Editing a nanobody against an EthD domain protein

The starting design is a 116-residue nanobody with no reliably predicted position on its target, an EthD domain-containing protein from Mycobacteriales. Every structure and binding verdict here comes from computation, not experiment.

Target sequence: MADGLFLAFTHPSSPDLEGEMNRWYTECHLPEILRLDGVTSASRFRSLDLDPDFRYLAAYSLRGDDLHEIVCRIFADGPNRTPTEATRRRPPTAFKLYEFLETQRG

Starting design: QLQLVESGGGLVQAGGSLRLSCTASGSILFMGWFRQGPGKEREFVAYITLKTGRTYYADSVKGRFTISRDNAKNTLYLQMNSLKSEDTAVYYCAAIPSSSVYEAVWGKGTRVTVSS

Backbone model:
Amino acid sequence: MADGLFLAFTHPSSPDLEGEMNRWYTECHLPEILRLDGVTSASRFRSLDLDPDFRYLAAYSLRGDDLHEIVCRIFADGPNRTPTEATRRRPPTAFKLYEFLETQRG
Amino acid sequence: QLQLVESGGGLVQAGGSLRLSCTASGSILFMGWFRQGPGKEREFVAYITLKTGRTYYADSVKGRFTISRDNAKNTLYLQMNSLKSEDTAVYYCAAIPSSSVYEAVWGKGTRVTVSS
């Protein structure tokens, strides 16, 4: 068993669609990804940079025997999920996968 | 820096077979096949896990298509048997690099046309 963090860096298609993007994430996208085996939580963040390349980050906690397999499952499930025109496609969403090392609390 | 080179598409009669390949340059997190038929949205076809070699297929291709990988050549294969007219599409290899680029990389696609 390994714990991991899967990061998706995203941006709205236009300023006019930012609200729709956020609504779609909350109502459709996060719940749909959370139902997949090995996805244990989902969190979203907004960049505080003035003019970021990606304004939003979705962070998914993963748990399983093979973290890459969970990522493959997330990508393969894409056609089964609710689509949106509110996320920018050029440049596309950027992804990173990390294995958990430790948590310290204060 | 991740580049994908697809090959193997073409014209084939219904019931025929075709083998697609995709060679990747660089480190990879994930690889799979997707397709886009005329007037349709892109859909998932198959993927294979990099460490365990487990395979996953869309329901529409189960039993007819086989995905495999040659780890030494960093090459992904899709063997397509018992082809149907509804398999007509541009087939895309997709990969996520593990070390240098934050975004999914798509091949140019290879066209498969199934005639009756």

Residues are numbered sequentially along each chain, not by an antibody scheme. Edited residues always belong to the binder, and the partners they touch belong to the target. Each trial edits the best design so far, called the parent sequence.

1. Leu29Asn and Arg54Tyr replace residues with no dependable contacts. With both introduced, predicted affinity falls. The variant has no settled position either, so contacts cannot explain the drop.

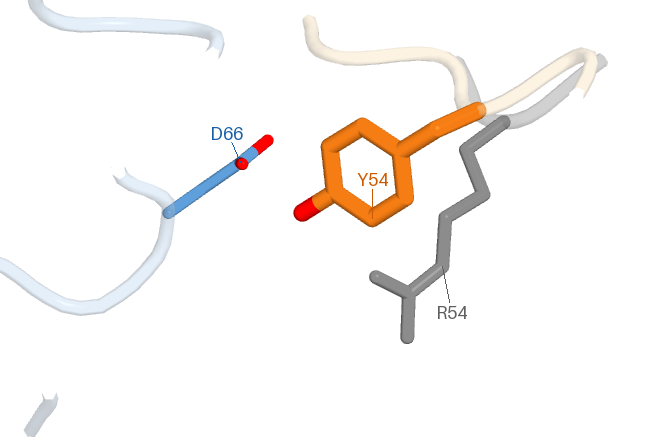
Arg54Tyr and target Asp66, with the old binder overlaid on the new pose (old side chain gray, new orange, target blue). Only one of the repeated predictions is pictured each time, with dashes for its possible hydrogen bonds; the discussion ignores those that don't recur across predictions.

2. Leu29Phe, Thr49Asn and Lys51Arg also change residues without established partners. My read on the prediction: probably a large gain in affinity. The binder now docks, with Phe29 against target His68, Val71, Phe75 and Leu97. Asn49 hydrogen-bonds to Asp66 and Glu69, and Arg51 forms a salt bridge with Asp66. A ring on a mostly hydrophobic patch and donors beside the acids plausibly work together. All three edits carry forward.

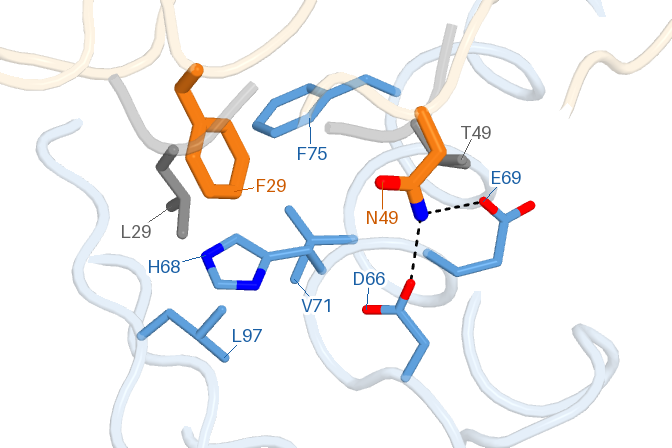
Leu29Phe and Thr49Asn with target Asp66, His68, Glu69, Val71, Phe75 and Leu97.

3. Phe30Leu, Asn49Tyr and Tyr102Asn alter, respectively, a contact with target Cys72, hydrogen bonds to Asp66 and Glu69, and a contact with Phe95. Against the parent sequence, they are predicted to make a far poorer binder. The docking becomes uncertain, perhaps because two rings disappear while another crowds a polar site.

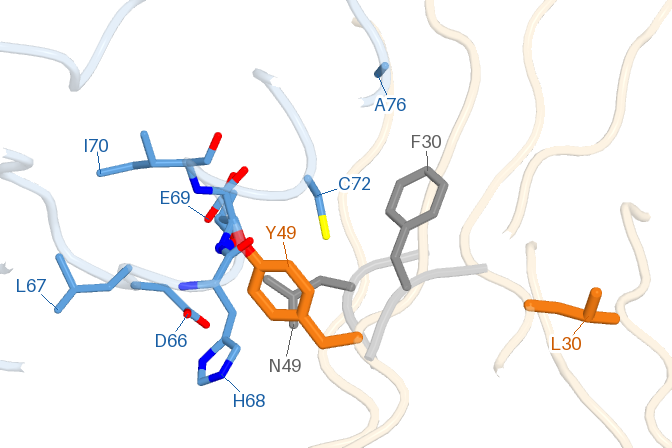
Asn49Tyr and Phe30Leu with target Asp66, His68, Glu69, Cys72 and Ala76.

4. Ile96Trp and Val101Met enlarge one residue touching target Phe75 and another touching Pro92 and Ala94. This pair versus the parent sequence: weaker, as modelled. The binder shifts, putting Trp96 on Ala76 and Met101 on His68 and Leu97. Other contacts form, but binder Phe29, Phe34 and Phe44 lose Val71, Pro79 and Ala76 respectively, suggesting that the bulk displaces a better fit.

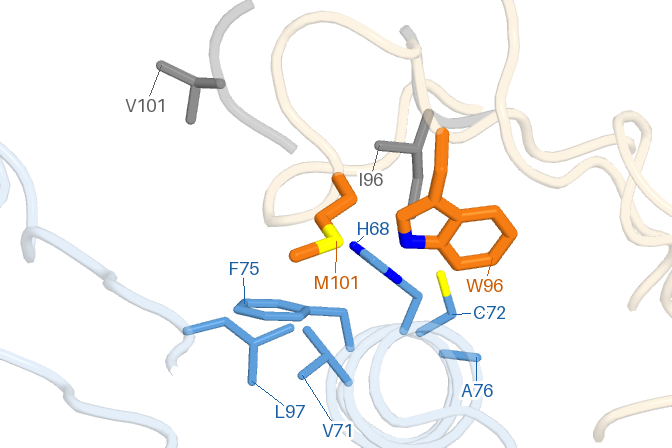
Val101Met and Ile96Trp, overlaid on the new pose, with target His68, Phe75, Ala76 and Leu97.

5. Tyr56Lys and Ile96Tyr replace a hydrogen-bond partner of target Glu69 and a neighbour of Phe75. With these in place, the binder is expected to underperform the parent sequence badly. No clear pose emerges. Lysine could in principle suit glutamate, but losing the ring at 56 or crowding position 96 may outweigh that.

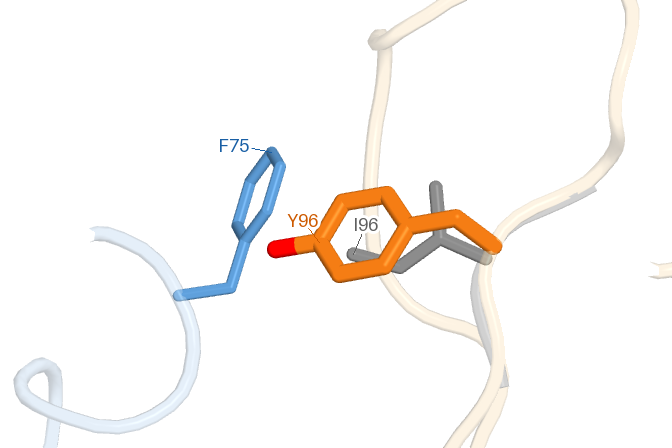
Ile96Tyr and target Phe75, with the variant overlaid on the earlier pose.

6. Tyr47Phe and Tyr56Phe strip the hydroxyls from two residues that hydrogen-bond to target Glu69; Tyr47 also meets Cys72 and Ala76. These edits in the binder: likely far poorer than the parent sequence, by prediction. Both rings still touch Glu69, but the bonds vanish and the pose moves. This suggests that at least one hydroxyl matters, since covering a carboxylate without bonding to it is costly.

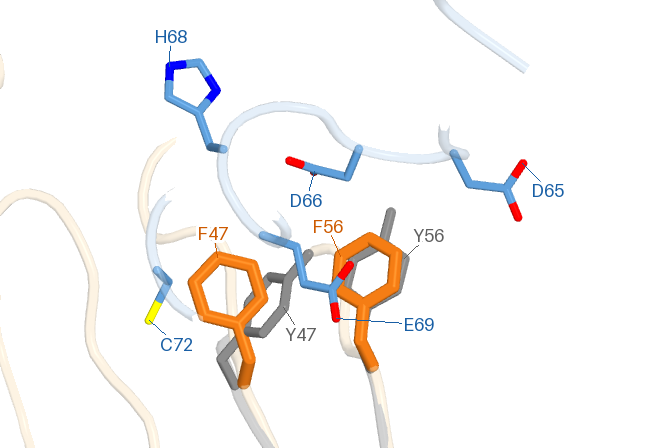
Tyr47Phe and Tyr56Phe, overlaid on the new pose, with target Asp66, Glu69 and Cys72.

7. Phe29Leu and Thr52Lys change the ring lying against target His68, Val71, Phe75 and Leu97, and a residue grazing Asp66. With them introduced, computed affinity falls sharply. The binder loses its defined position. Leucine may be too small for the patch, though the lysine could also contribute.

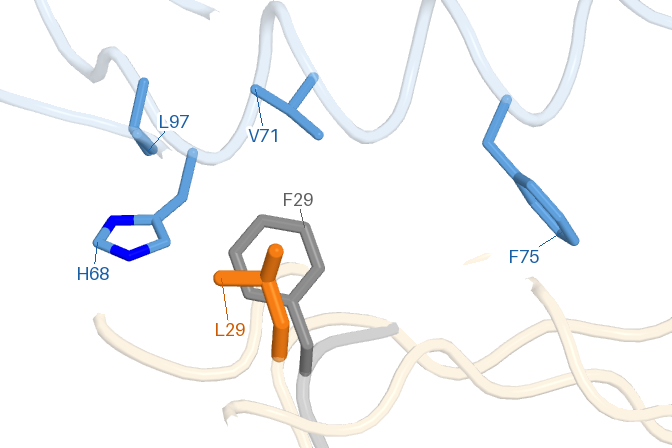
Phe29Leu with target His68, Val71, Phe75 and Leu97.

8. Phe29Glu and Asn49Val replace that same ring and the amide bonded to target Asp66 and Glu69. My read on the modelling: probably a large loss in affinity. No dependable docking remains. The chemistry looks reversed, with a charge facing hydrophobic residues and a hydrocarbon facing acids.

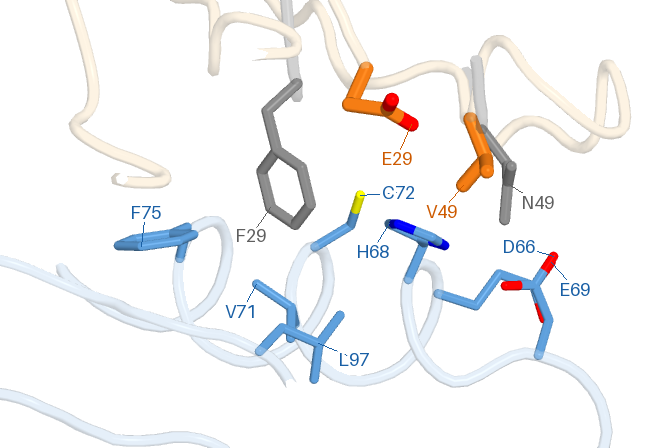
Phe29Glu and Asn49Val with target Asp66, Glu69, Val71, Phe75 and Leu97.

9. Asn49Asp, Tyr56Leu and Glu103Asp alter two hydrogen-bond partners of target Glu69 and a glutamate that forms a salt bridge with Arg89 and touches Pro92. They are predicted to leave the binder much poorer than the parent sequence. Its placement is unresolved. Asp49 may repel the target's acids, Leu56 cannot donate a side-chain hydrogen bond, and Asp103 has less reach.

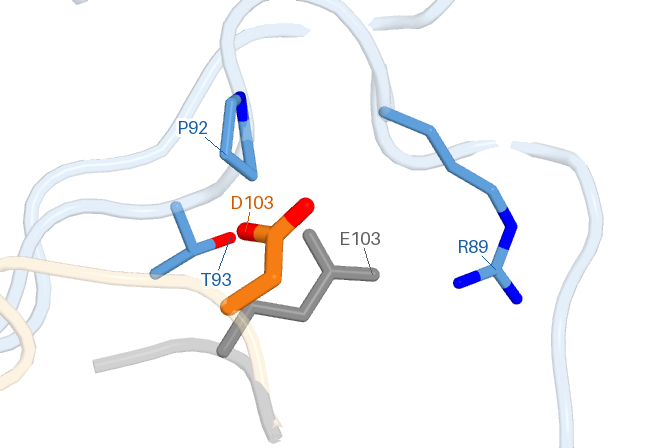
Glu103Asp, overlaid on the earlier pose, with target Arg89, Pro92 and Thr93.

10. Val101Tyr changes a residue resting on target Pro92 and Ala94. This edit versus the parent sequence: stronger, as computed. Tyr101 keeps only the Ala94 contact, so the contacts do not readily explain the gain; a flat ring may simply cover the strand better. The edit carries forward.

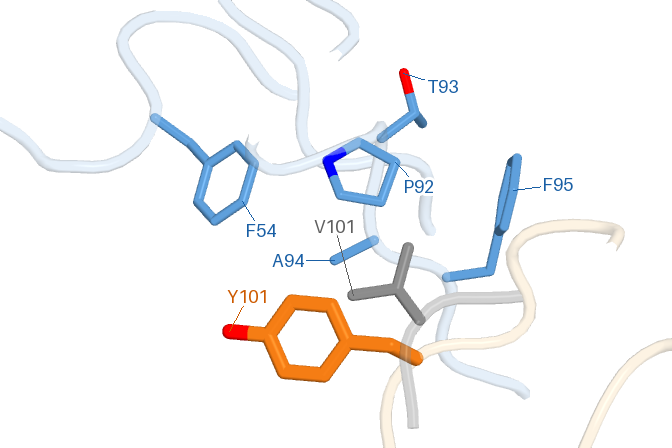
Val101Tyr with target Phe54, Pro92, Thr93, Ala94 and Phe95.

11. Phe30Lys, Ser100Glu and Glu103Lys affect residues that respectively touch target Cys72, brush Lys96 and meet Pro92. With these in place, predicted binding falls far short of the parent sequence. The binder finds no convincing position. Burying lysine against the helix is one plausible cost among three charge changes.

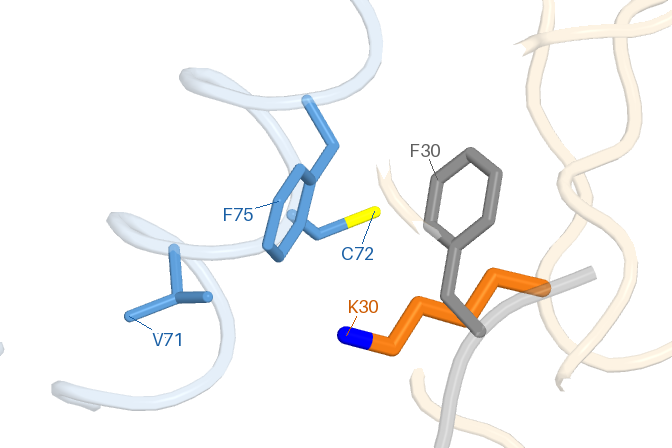
Phe30Lys with target Val71, Cys72 and Phe75.

12. Arg51His, Tyr101Val and Tyr102Leu come next. Arg51 bonds to target Asp66 and His68, Tyr101 touches Ala94, and Tyr102 lies against Phe95 and Lys96. This trio in the binder: likely much poorer, the prediction says. In a shifted pose, His51 touches His68 without the salt bridge, Val101 has no consistent partner, and Leu102 only skims Phe95. Losing the charge pair and undoing trial 10 may both hurt.

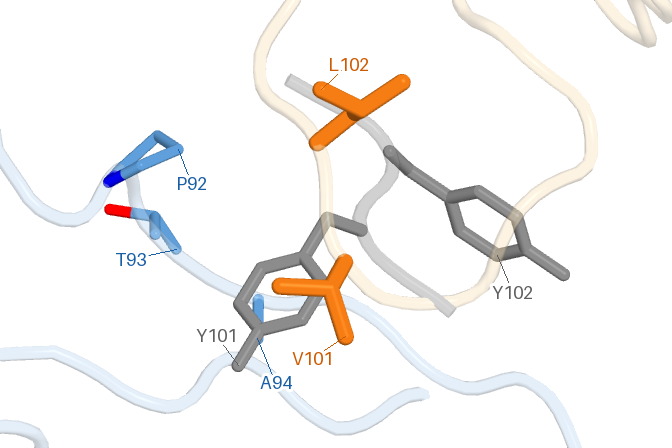
Tyr102Leu and Tyr101Val, overlaid on the new pose, with target Pro92, Thr93 and Ala94.

13. Tyr102Leu and Glu103Gln change the ring on target Phe95 and Lys96 and the acid beside Pro92. With both introduced, predicted affinity rises. Leu102 touches Phe95 and makes a backbone-to-backbone hydrogen bond with it, while Gln103 stays on Pro92. Binder Phe29 gains a backbone hydrogen bond to His68 and contact with Leu97. The loop may now lie better along the target strand, and both edits carry forward.

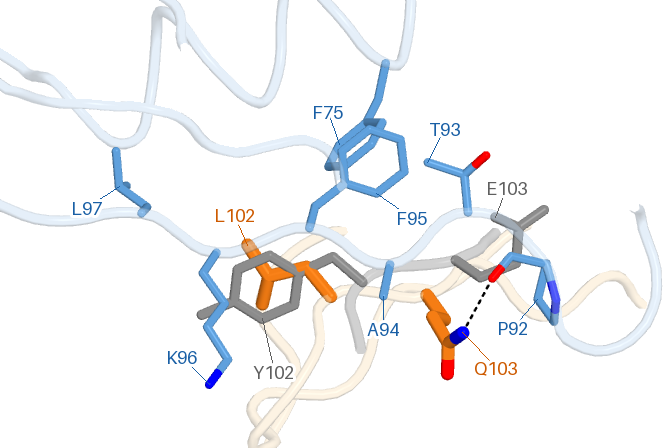
Tyr102Leu and Glu103Gln with target Phe75 and Pro92 through Leu97.

14. Phe30Tyr, Tyr47Asn and Tyr101Trp replace three rings. Phe30 touches target Cys72; Tyr47 bonds to Glu69 and covers Cys72 and Ala76; Tyr101 now meets Phe9, Ala94 and Lys96. My read on the computation: probably a large affinity loss. Tyr30 and Trp101 gain neighbours, but Asn47 hardly reaches Glu69, and a shift pulls binder Phe29 off Val71 and Leu97. The added contacts apparently cannot replace that grip.

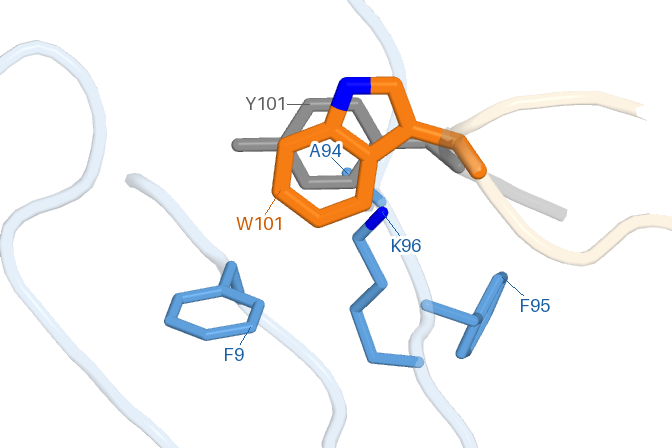
Tyr101Trp with target Phe9, Ala94, Phe95 and Lys96.

15. Met31Leu and Leu50Gly change a residue with no regular target partner and one that grazes His68. Against the parent sequence, they are predicted to make a better binder. Their own contacts stay the same, but binder Phe29 reaches Cys72, Asn49 bonds to His68, and Gln103 bonds to the Thr93 backbone. The benefit seems indirect, perhaps letting nearby residues settle closer. Both edits carry forward.

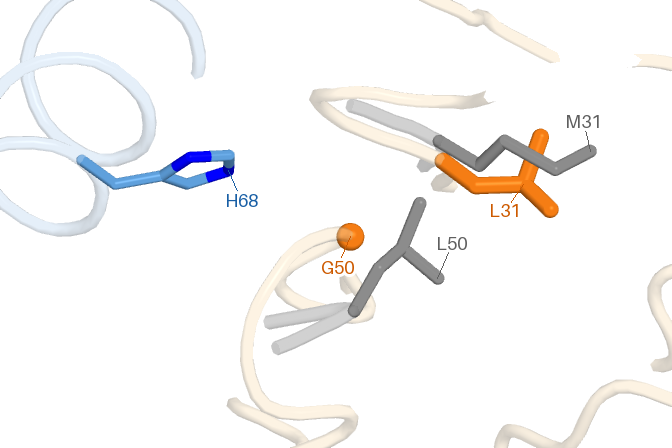
Leu50Gly and Met31Leu with target His68.

16. Phe29Tyr, Ser100Gly and Tyr101Val span helix and strand. Phe29 touches target His68, Val71, Cys72 and Leu97; Ser100 has a backbone hydrogen bond with Lys96; Tyr101 meets Ala94 and Lys96 and pairs backbones with Phe95. These edits versus the parent sequence: far weaker, as modelled. Tyr29 keeps only His68, Val101 only Ala94, and Gly100 scarcely meets Lys96. A hydroxyl may fit the hydrophobic patch poorly, while smaller residues loosen the strand contact.

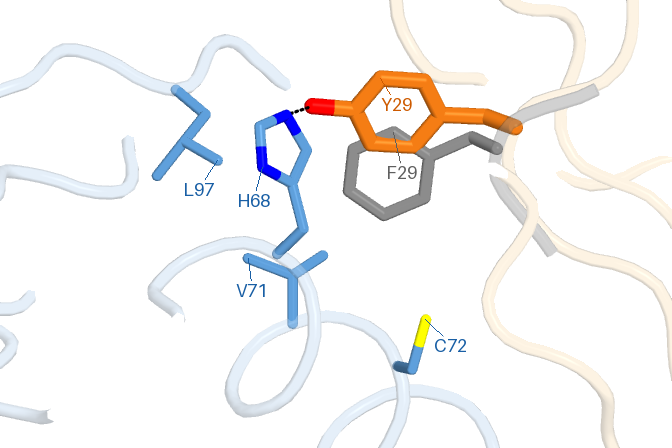
Phe29Tyr with target His68, Val71, Cys72 and Leu97.

17. Asn49Arg and Tyr56Trp enlarge the amide bonded to target Asp66, His68 and Glu69, and the ring against Glu69. With them in place, the binder is expected to trail the parent sequence by a wide margin. Its docking is no longer clear. Arginine complements the acids in charge, so size or geometry may be the obstacle at either position.

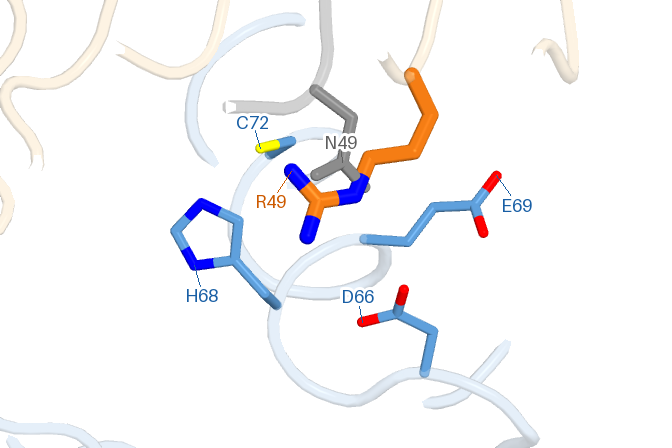
Asn49Arg with target Asp66, His68, Glu69 and Cys72.

18. Phe29Val, Ile96Tyr and Tyr101Arg replace the ring between the target helix and Leu97, a neighbour of Phe75, and the ring over Ala94 and Lys96. These edits in the binder: likely far poorer, by prediction. No reliable pose survives. Valine may underfill its site, tyrosine may crowd Phe75, and arginine may repel Lys96.

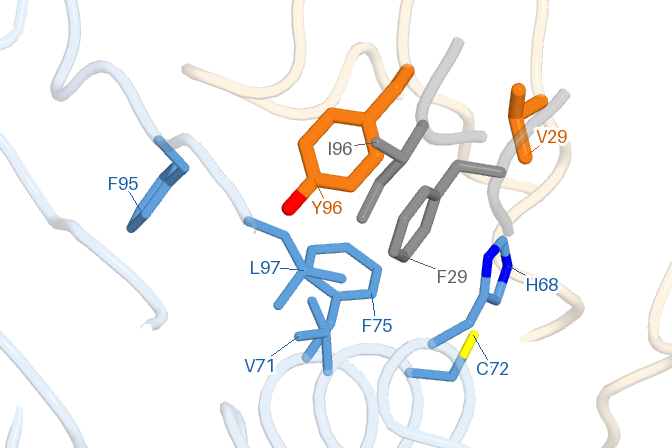
Phe29Val and Ile96Tyr, overlaid on the earlier pose, with target His68, Val71, Phe75 and Leu97.

19. Ile96Val and Ser98Ile change a residue touching target Phe75 and one without a lasting contact. With both introduced, computed affinity falls. Val96 still meets Phe75, and Ile98 finds no partner. Some helix contacts appear elsewhere, but binder Phe34 and Ala94 lose Phe75, and Asn49 loses its bond to Asp66. The packing seems to rearrange unfavourably.

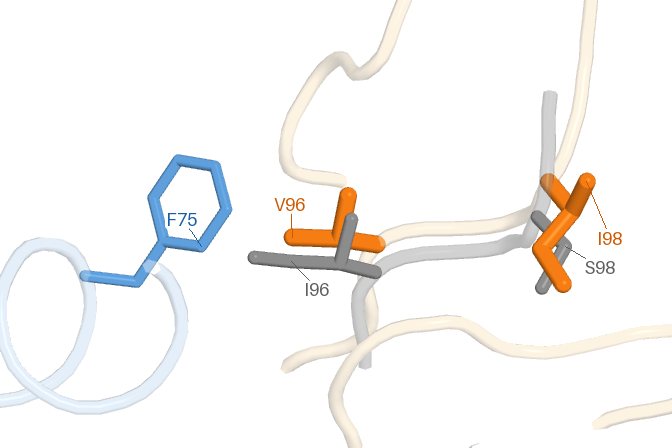
Ile96Val and Ser98Ile with target Phe75.

The best design comes from trial 15 and carries Leu29Phe, Met31Leu, Thr49Asn, Leu50Gly, Lys51Arg, Val101Tyr, Tyr102Leu and Glu103Gln. It has a confidently modelled interface and is predicted to bind far better than the start.

Final design: QLQLVESGGGLVQAGGSLRLSCTASGSIFFLGWFRQGPGKEREFVAYINGRTGRTYYADSVKGRFTISRDNAKNTLYLQMNSLKSEDTAVYYCAAIPSSSYLQAVWGKGTRVTVSS

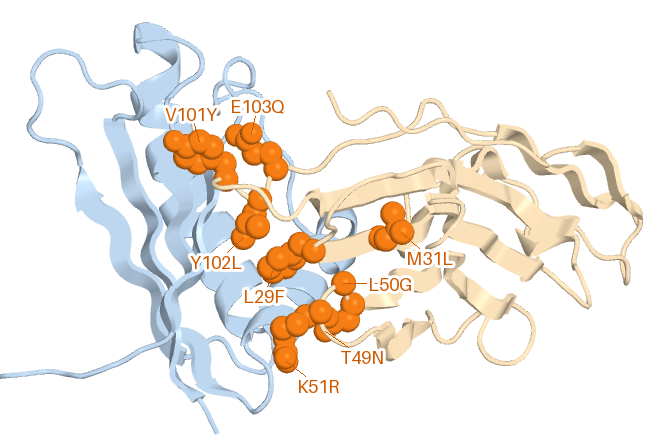
The final complex, with the target pale blue, the binder pale orange and side chains that differ from the start as orange spheres.

So what does this target want? On its helix, the predictions favor closely fitted hydrophobic side chains. Binder Phe29 spans target His68, Val71, Cys72 and nearby Leu97. Binder Phe30, Phe34, Ala94, Ile96, Ala104 and Trp106 surround target Phe75, while Phe44 covers Ala76.

At the target's acidic Asp66 and Glu69, they favor well-placed hydrogen-bond donors: compact Asn49, Tyr47 with its hydroxyl, and Arg51 for the salt bridge, with Tyr56 alongside. Along target Pro92 to Lys96, they favor a binder loop at 100 to 103 that makes backbone hydrogen bonds and lays Tyr101 and Leu102 against the strand. Only tyrosine over valine at 101 is tested alone, so the other preferences are inferred from combinations.

The predictions argue against charges at binder 29 and 30, a smaller or more polar residue at 29, resizing Ile96, removing the hydroxyls at 47 and 56 together, and bulky, hydrophobic or acidic replacements for Asn49.